The target is a RidA family protein from Alphaproteobacteria.

Target sequence: MMSWKFALIGAALLCATALPAAAQRVVPPGQTIFFFSGTTADPLNPAIPAGSPGRMGDTVQQTDSALNKLQGMLAAKGLGFGDVVKATVFLVADPAKGGQMDFAGLNGEWAKRFGTTDQPNRPSRSAFQITQLPLPGALVEVELIAAKQMP

Starting binder sequence: SSSSIYRIIFIDDRGDIFGRVDYRTTSSYFTLTELSAEERRYRLTDSDGNQIIIELYEEGGRTRPRITFVN

All structures and binding effects described here were predicted by computation rather than measured in a laboratory.

The first round introduced p.Thr63Ser, and predicted binding was essentially unchanged. Thr63, on the binder's sixth strand, had rested against target Ser37. Serine, which keeps the hydroxyl but lacks the methyl group, formed a hydrogen bond with that residue instead. The exchange brought no clear advantage, so the starting design remained the incumbent, the best design so far.

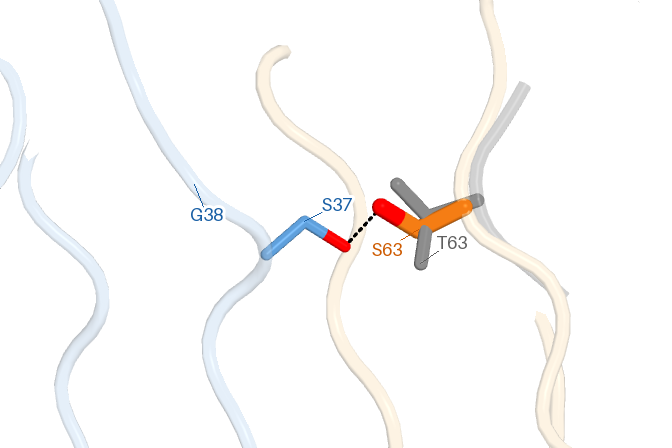
The site of p.Thr63Ser beside target Ser37 and Gly38, with the old side chain in gray, the new one in orange and target residues in blue. Only one of the repeated predictions is pictured each time, with dashes for its possible hydrogen bonds; the description keeps to bonds found in a majority of the models.

With p.Ala37Glu, predicted binding became much weaker. This binder loop residue had touched target Phe128, and glutamate kept that contact while also reaching and hydrogen-bonding to target Ser126. However, binder Glu34 lost its own hydrogen bond to Ser126 and its packing against target Lys86, and binder Leu32 lost contact with target Ile145. The longer, charged side chain may have competed with Glu34 and unsettled its neighbors. Alanine was retained.

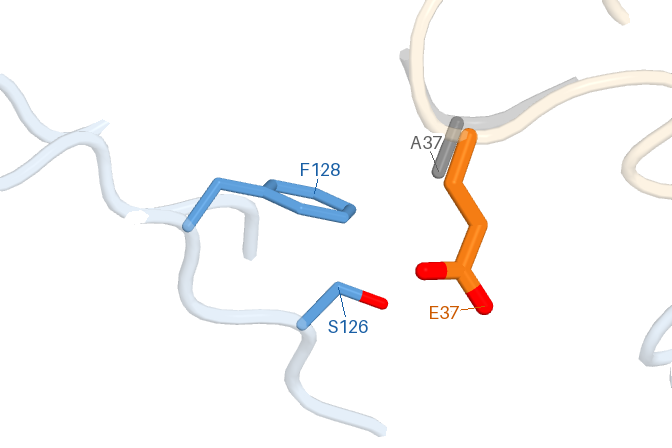
The p.Ala37Glu site with target Ser126 and Phe128, the old binder superimposed on the new pose.

The substitution p.Arg7Tyr, in the binder's first strand, made little difference to predicted binding. Both residues lay against target Thr32 and shared a main-chain hydrogen bond with target Ile33. Because such a bond uses no side-chain atoms, it could plausibly survive the exchange of a charged group for an aromatic ring. The incumbent kept Arg7.

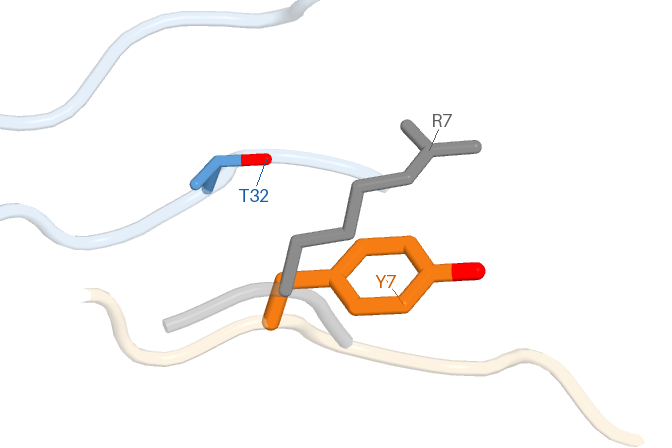
Binder position 7 in p.Arg7Tyr, next to target Thr32.

Predicted binding also held steady after p.Ile54Val, in the binder's fifth strand. Valine, one carbon shorter but still branched and hydrophobic, preserved the contact with target Phe35, which probably explained the tolerance. Elsewhere, binder Phe30 gained packing against target Val27, while binder Glu34 lost a backbone bond to target Ala23. The substitution was not adopted.

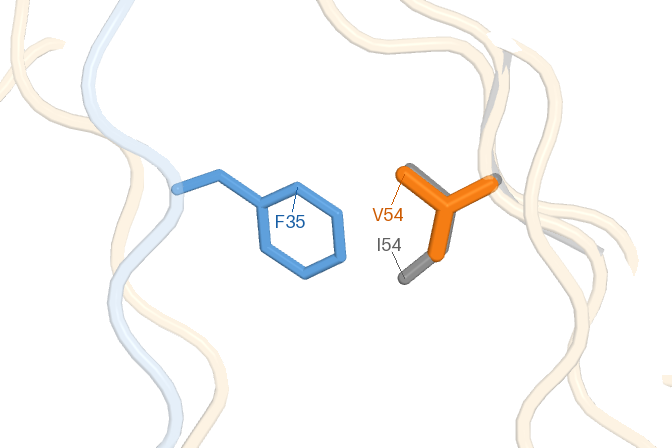
The p.Ile54Val site and target Phe35, with the old binder overlaid on the new pose.

The next round combined p.Ile11Ser with p.Phe30Tyr, and predicted binding was far weaker. Binder Ile11 had hydrogen-bonded through its backbone to target Phe35 and Ser37 and nestled against target Phe36 and Lys77, while binder Phe30 had paired with the backbone of target Val27. The variant could not be placed reliably on the target, so its contacts were unknown. Loss of hydrophobic bulk at position 11 was a plausible cause, but the added hydroxyl at position 30 could also have contributed. Both substitutions were discarded.

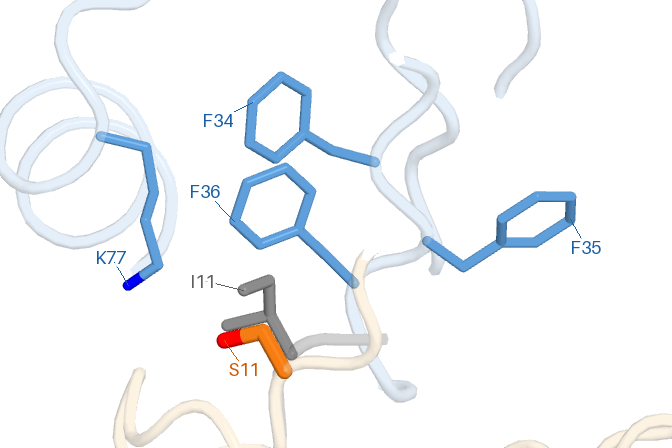
The p.Ile11Ser site among target Phe34, Phe35, Phe36 and Lys77.

A large fall in predicted binding followed p.Phe10Met. In the binder's first strand, Phe10 had leaned against target Phe35, and methionine still did so. The contacts therefore did not explain the loss, although a rigid aromatic ring may have fitted Phe35, or supported the binder's fold, better than a flexible chain. Phe10 stayed.

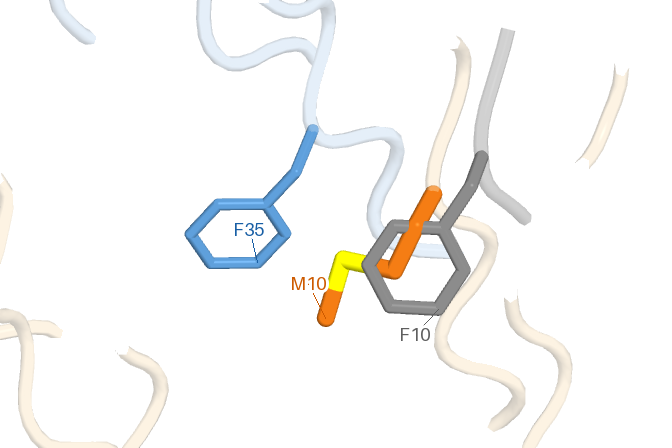
Binder position 10 in p.Phe10Met, alongside target Phe35.

Together, p.Ile11Thr and p.Ile54Arg made predicted binding much weaker. Threonine kept the backbone bonds and the contact with target Phe36 but no longer reached target Lys77. Arginine still met target Phe35 and added a salt bridge to target Glu143, while the backbone bond between binder Glu34 and target Ala23 disappeared. Both changes put polar groups on hydrophobic contact sites, which may have cost more than the salt bridge returned. Their effects could not be separated, and neither was kept.

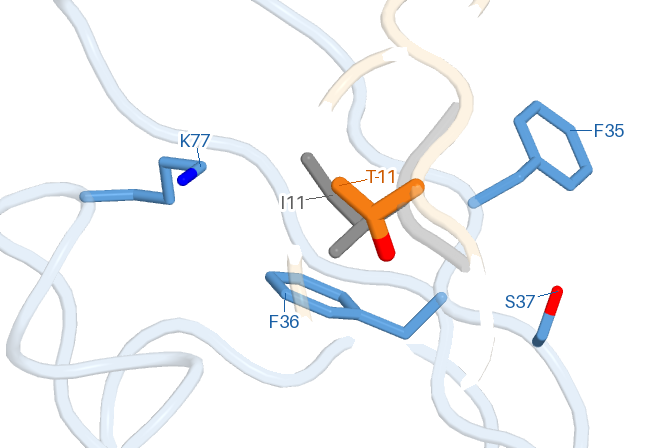
The p.Ile11Thr site with target Phe35, Phe36, Ser37 and Lys77, the old binder superimposed on the new pose.

The substitution p.Tyr29Arg gave stronger predicted binding. Tyrosine in this binder loop had lain against target Val26, and arginine, whose stem is nonpolar, did the same. No salt bridge appeared, but binder Tyr6 gained a contact with target Pro28. The benefit may thus have come indirectly, through a small adjustment around the target's proline-containing loop. This variant became the incumbent.

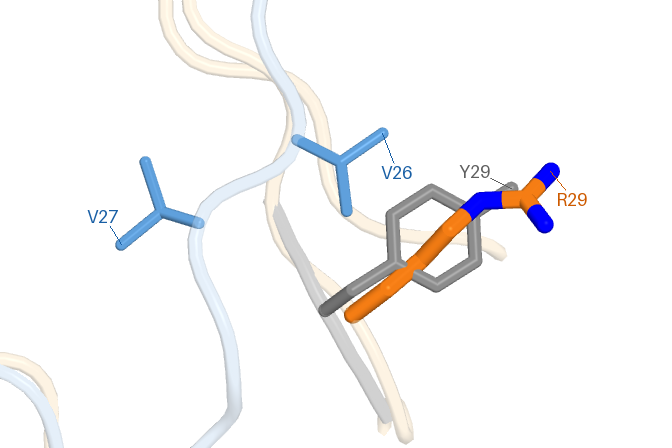
The p.Tyr29Arg site near target Val26 and Val27, with the old binder overlaid on the new pose.

Predicted binding was weaker with p.Ile11Met. In the incumbent, Ile11 touched target Phe34, Phe36 and Lys77, and methionine retained all of these along with the backbone bonds. Since the contacts offered no explanation, shape was a possible cause: isoleucine branches close to the backbone and suits a strand, whereas methionine is unbranched and more mobile. Ile11 was retained.

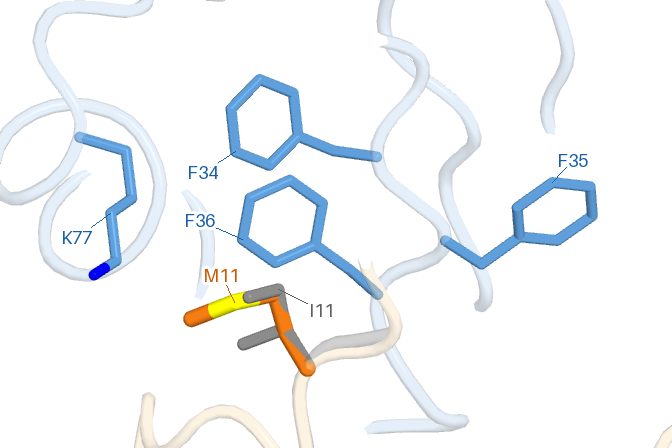
Binder position 11 in p.Ile11Met, with target Phe34, Phe35, Phe36 and Lys77.

In the binder's third strand, p.Phe30Leu strengthened predicted binding. Leucine preserved the main-chain hydrogen bond to target Val27. Farther away, binder Phe18 came into contact with target Ser37, and binder Tyr42 lost its hydrogen bond to target Glu143. The smaller hydrophobic side chain may have let the strands settle more comfortably, though the contacts gave no clear reason. Leu30 joined Arg29 in the new incumbent.

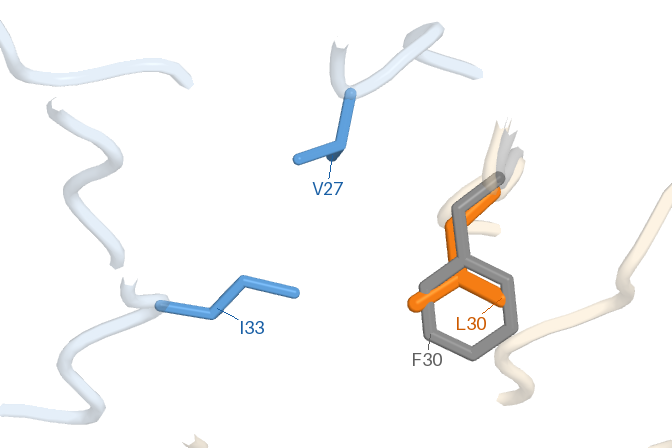
The p.Phe30Leu site beside target Val27 and Ile33.

Near the binder's amino terminus, p.Ser4His left predicted binding about where it had been. Serine had only grazed target Pro29 and Gly30, whereas the histidine ring settled against Pro29. Rings often stack well on proline, but this added contact was apparently not enough by itself. The incumbent was unchanged.

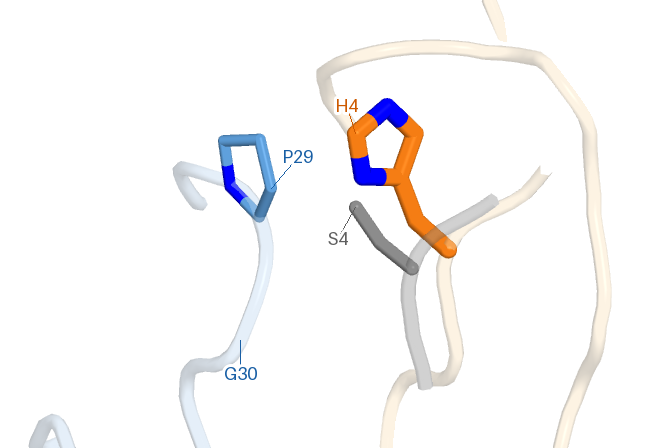
Binder position 4 in p.Ser4His, near target Pro29 and Gly30.

Much weaker predicted binding resulted from p.Tyr6Asp. In the binder's first strand, Tyr6 had covered target Val27, Pro28 and Pro29. Aspartate gave up all three for a hydrogen bond to the backbone of target Gln31. The binder also shifted, separating its Phe18 from target Ser37 and its Arg40 from packing against target Glu143. A short, charged side chain was probably a poor replacement for a broad ring on this nonpolar patch, and Tyr6 was kept.

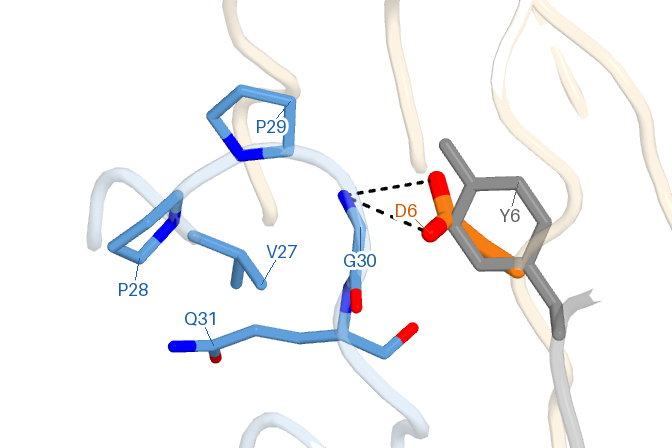
The p.Tyr6Asp site along target Val27, Pro28, Pro29, Gly30 and Gln31.

The substitution p.Thr68Glu had no appreciable effect on predicted binding. Neither threonine nor glutamate at this position in the binder's sixth strand made a lasting contact with the target, so the added charge presumably had little to act on. It was not carried forward.

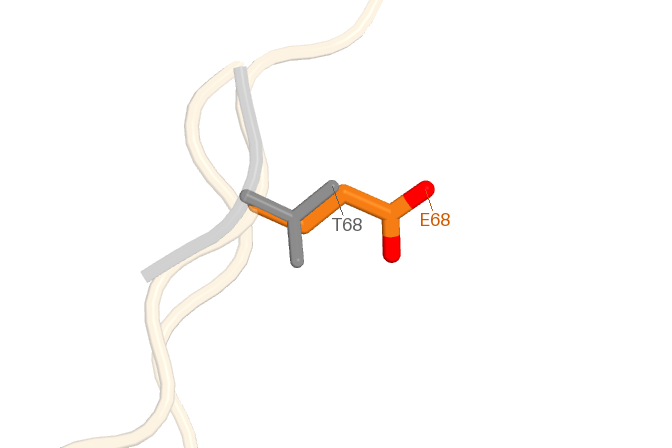
The p.Thr68Glu site, with no target residue near enough to be shown.

With p.Ile8Trp, predicted binding dropped sharply. Ile8, in the binder's first strand, had sat against target Phe35, but tryptophan met target Ile33 instead. Binder Tyr42 also lost Phe35, binder Leu32 lost target Ile145, and binder Glu58 came close to the like-charged target Glu141. New contacts from binder Ile11 and Ile17 to target Lys77 did not compensate. The bulky indole seemed to disrupt a closely fitted hydrophobic cluster, and Ile8 remained.

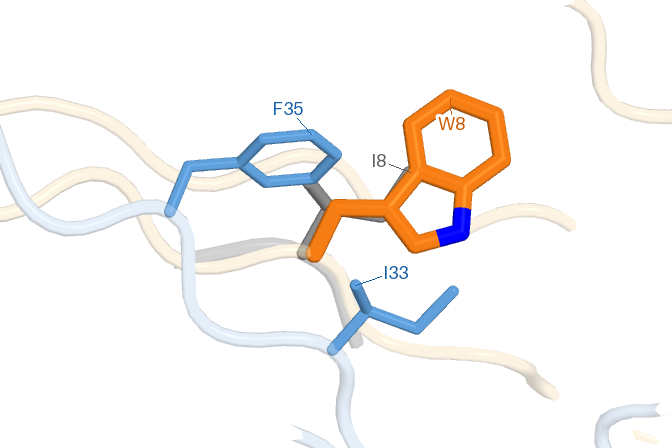
Binder position 8 in p.Ile8Trp, with target Ile33 and Phe35.

When p.Ser4His was paired with p.Ser28Asp, predicted binding became stronger. His4 again rested on target Pro29. In a binder loop, Ser28 had just brushed Pro29, and aspartate made similarly faint contact with target Pro28 and Pro29. Binder Arg7 also gained a main-chain hydrogen bond to target Gln31, extending the strand pairing. Because His4 alone had made little difference, Asp28 appeared necessary for the gain, but whether it acted alone or with His4 was unresolved. Both entered the incumbent.

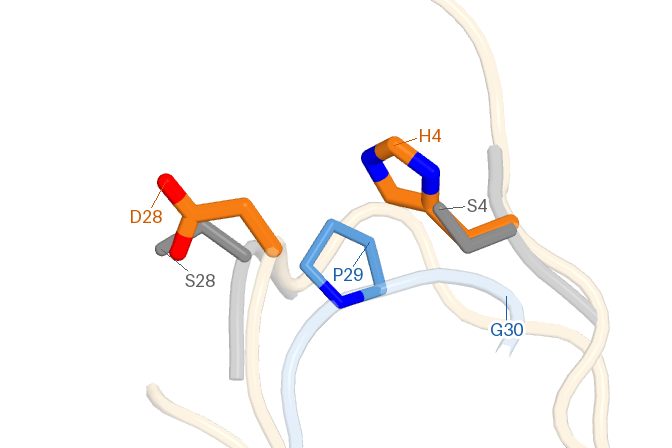
The sites of p.Ser4His and p.Ser28Asp, with target Pro29 and Gly30.

Predicted binding scarcely moved with p.Ile17Glu. Isoleucine in this binder loop had been only marginally in contact with target Lys77. Glutamate might have paired with that positive charge, but it formed no persistent interaction with the target. Binder Ile11 regained contact with Lys77, while binder Tyr6 lost target Pro28. The incumbent kept Ile17.

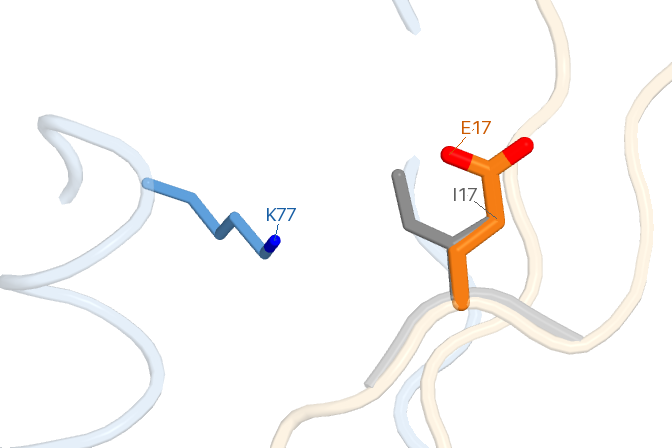
Binder position 17 in p.Ile17Glu, near target Lys77.

The substitution p.Thr31Ile left predicted binding at a similar level. Threonine and isoleucine, both branched residues suited to the binder's third strand, each lay against target Gln24. Binder Thr33 gained a hydrogen bond to Gln24, but neither this nor the extra hydrophobic surface gave an evident benefit. Thr31 was retained.

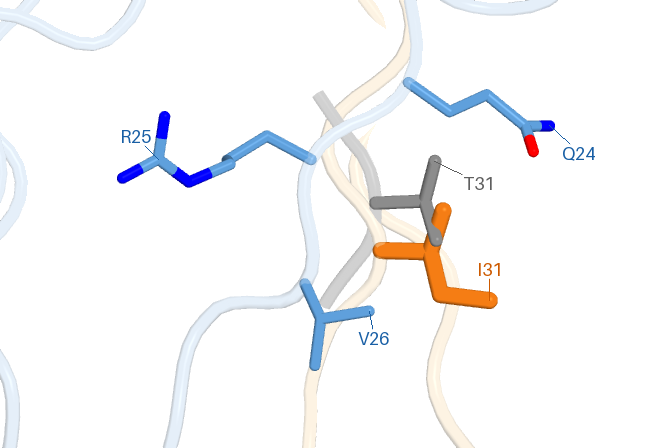
The p.Thr31Ile site beside target Gln24, Arg25 and Val26.

The best design overall carried p.Ser4His, p.Ser28Asp, p.Tyr29Arg and p.Phe30Leu. Its predicted binding was much stronger than that of the starting design, and its interface was modelled with confidence.

Final binder sequence: SSSHIYRIIFIDDRGDIFGRVDYRTTSDRLTLTELSAEERRYRLTDSDGNQIIIELYEEGGRTRPRITFVN

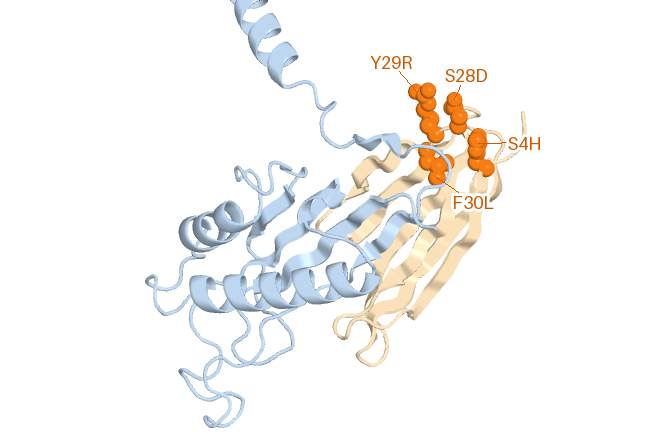
The whole final complex, with the target in pale blue, the binder in pale orange and side chains that differ from the start as orange spheres.

For this target, the predictions favored a binder that paired backbones along two stretches. Binder Arg7, Ile9 and Ile11 bonded to the target between Gln31 and Ser37, while binder Leu30, Leu32 and Glu34 bonded to target Val27, Arg25 and Ala23. Around this framework, target Phe35 was enclosed by binder Ile8, Phe10, Tyr42 and Ile54. The preferred side chains were a medium-sized aliphatic at position 8, an aromatic at 10, a branched hydrophobic residue at 54, and isoleucine at 11, against target Phe34 and Phe36.

At the target's Val27 to Pro29 segment, the predictions favored the ring of binder Tyr6, with Arg29, Leu30 and the His4 and Asp28 pair nearby. They also favored a small residue at binder position 37, beside target Phe128, leaving binder Glu34 to engage target Lys86 and Ser126. Binder Arg40 and Tyr42 supplied further polar links, to target Glu143 and Thr88, though neither was varied. Positions 7, 17, 31, 63 and 68 tolerated the replacements tried.

The changes to avoid, according to the predictions, were a short acidic residue at binder position 6, a very bulky one at 8, methionine at 10 or 11, and glutamate at 37. Polar residues at 11 were also suspect, although they were tried only in combinations. A new hydrogen bond or salt bridge was no assurance of stronger predicted binding, particularly when existing hydrophobic contacts were lost alongside it.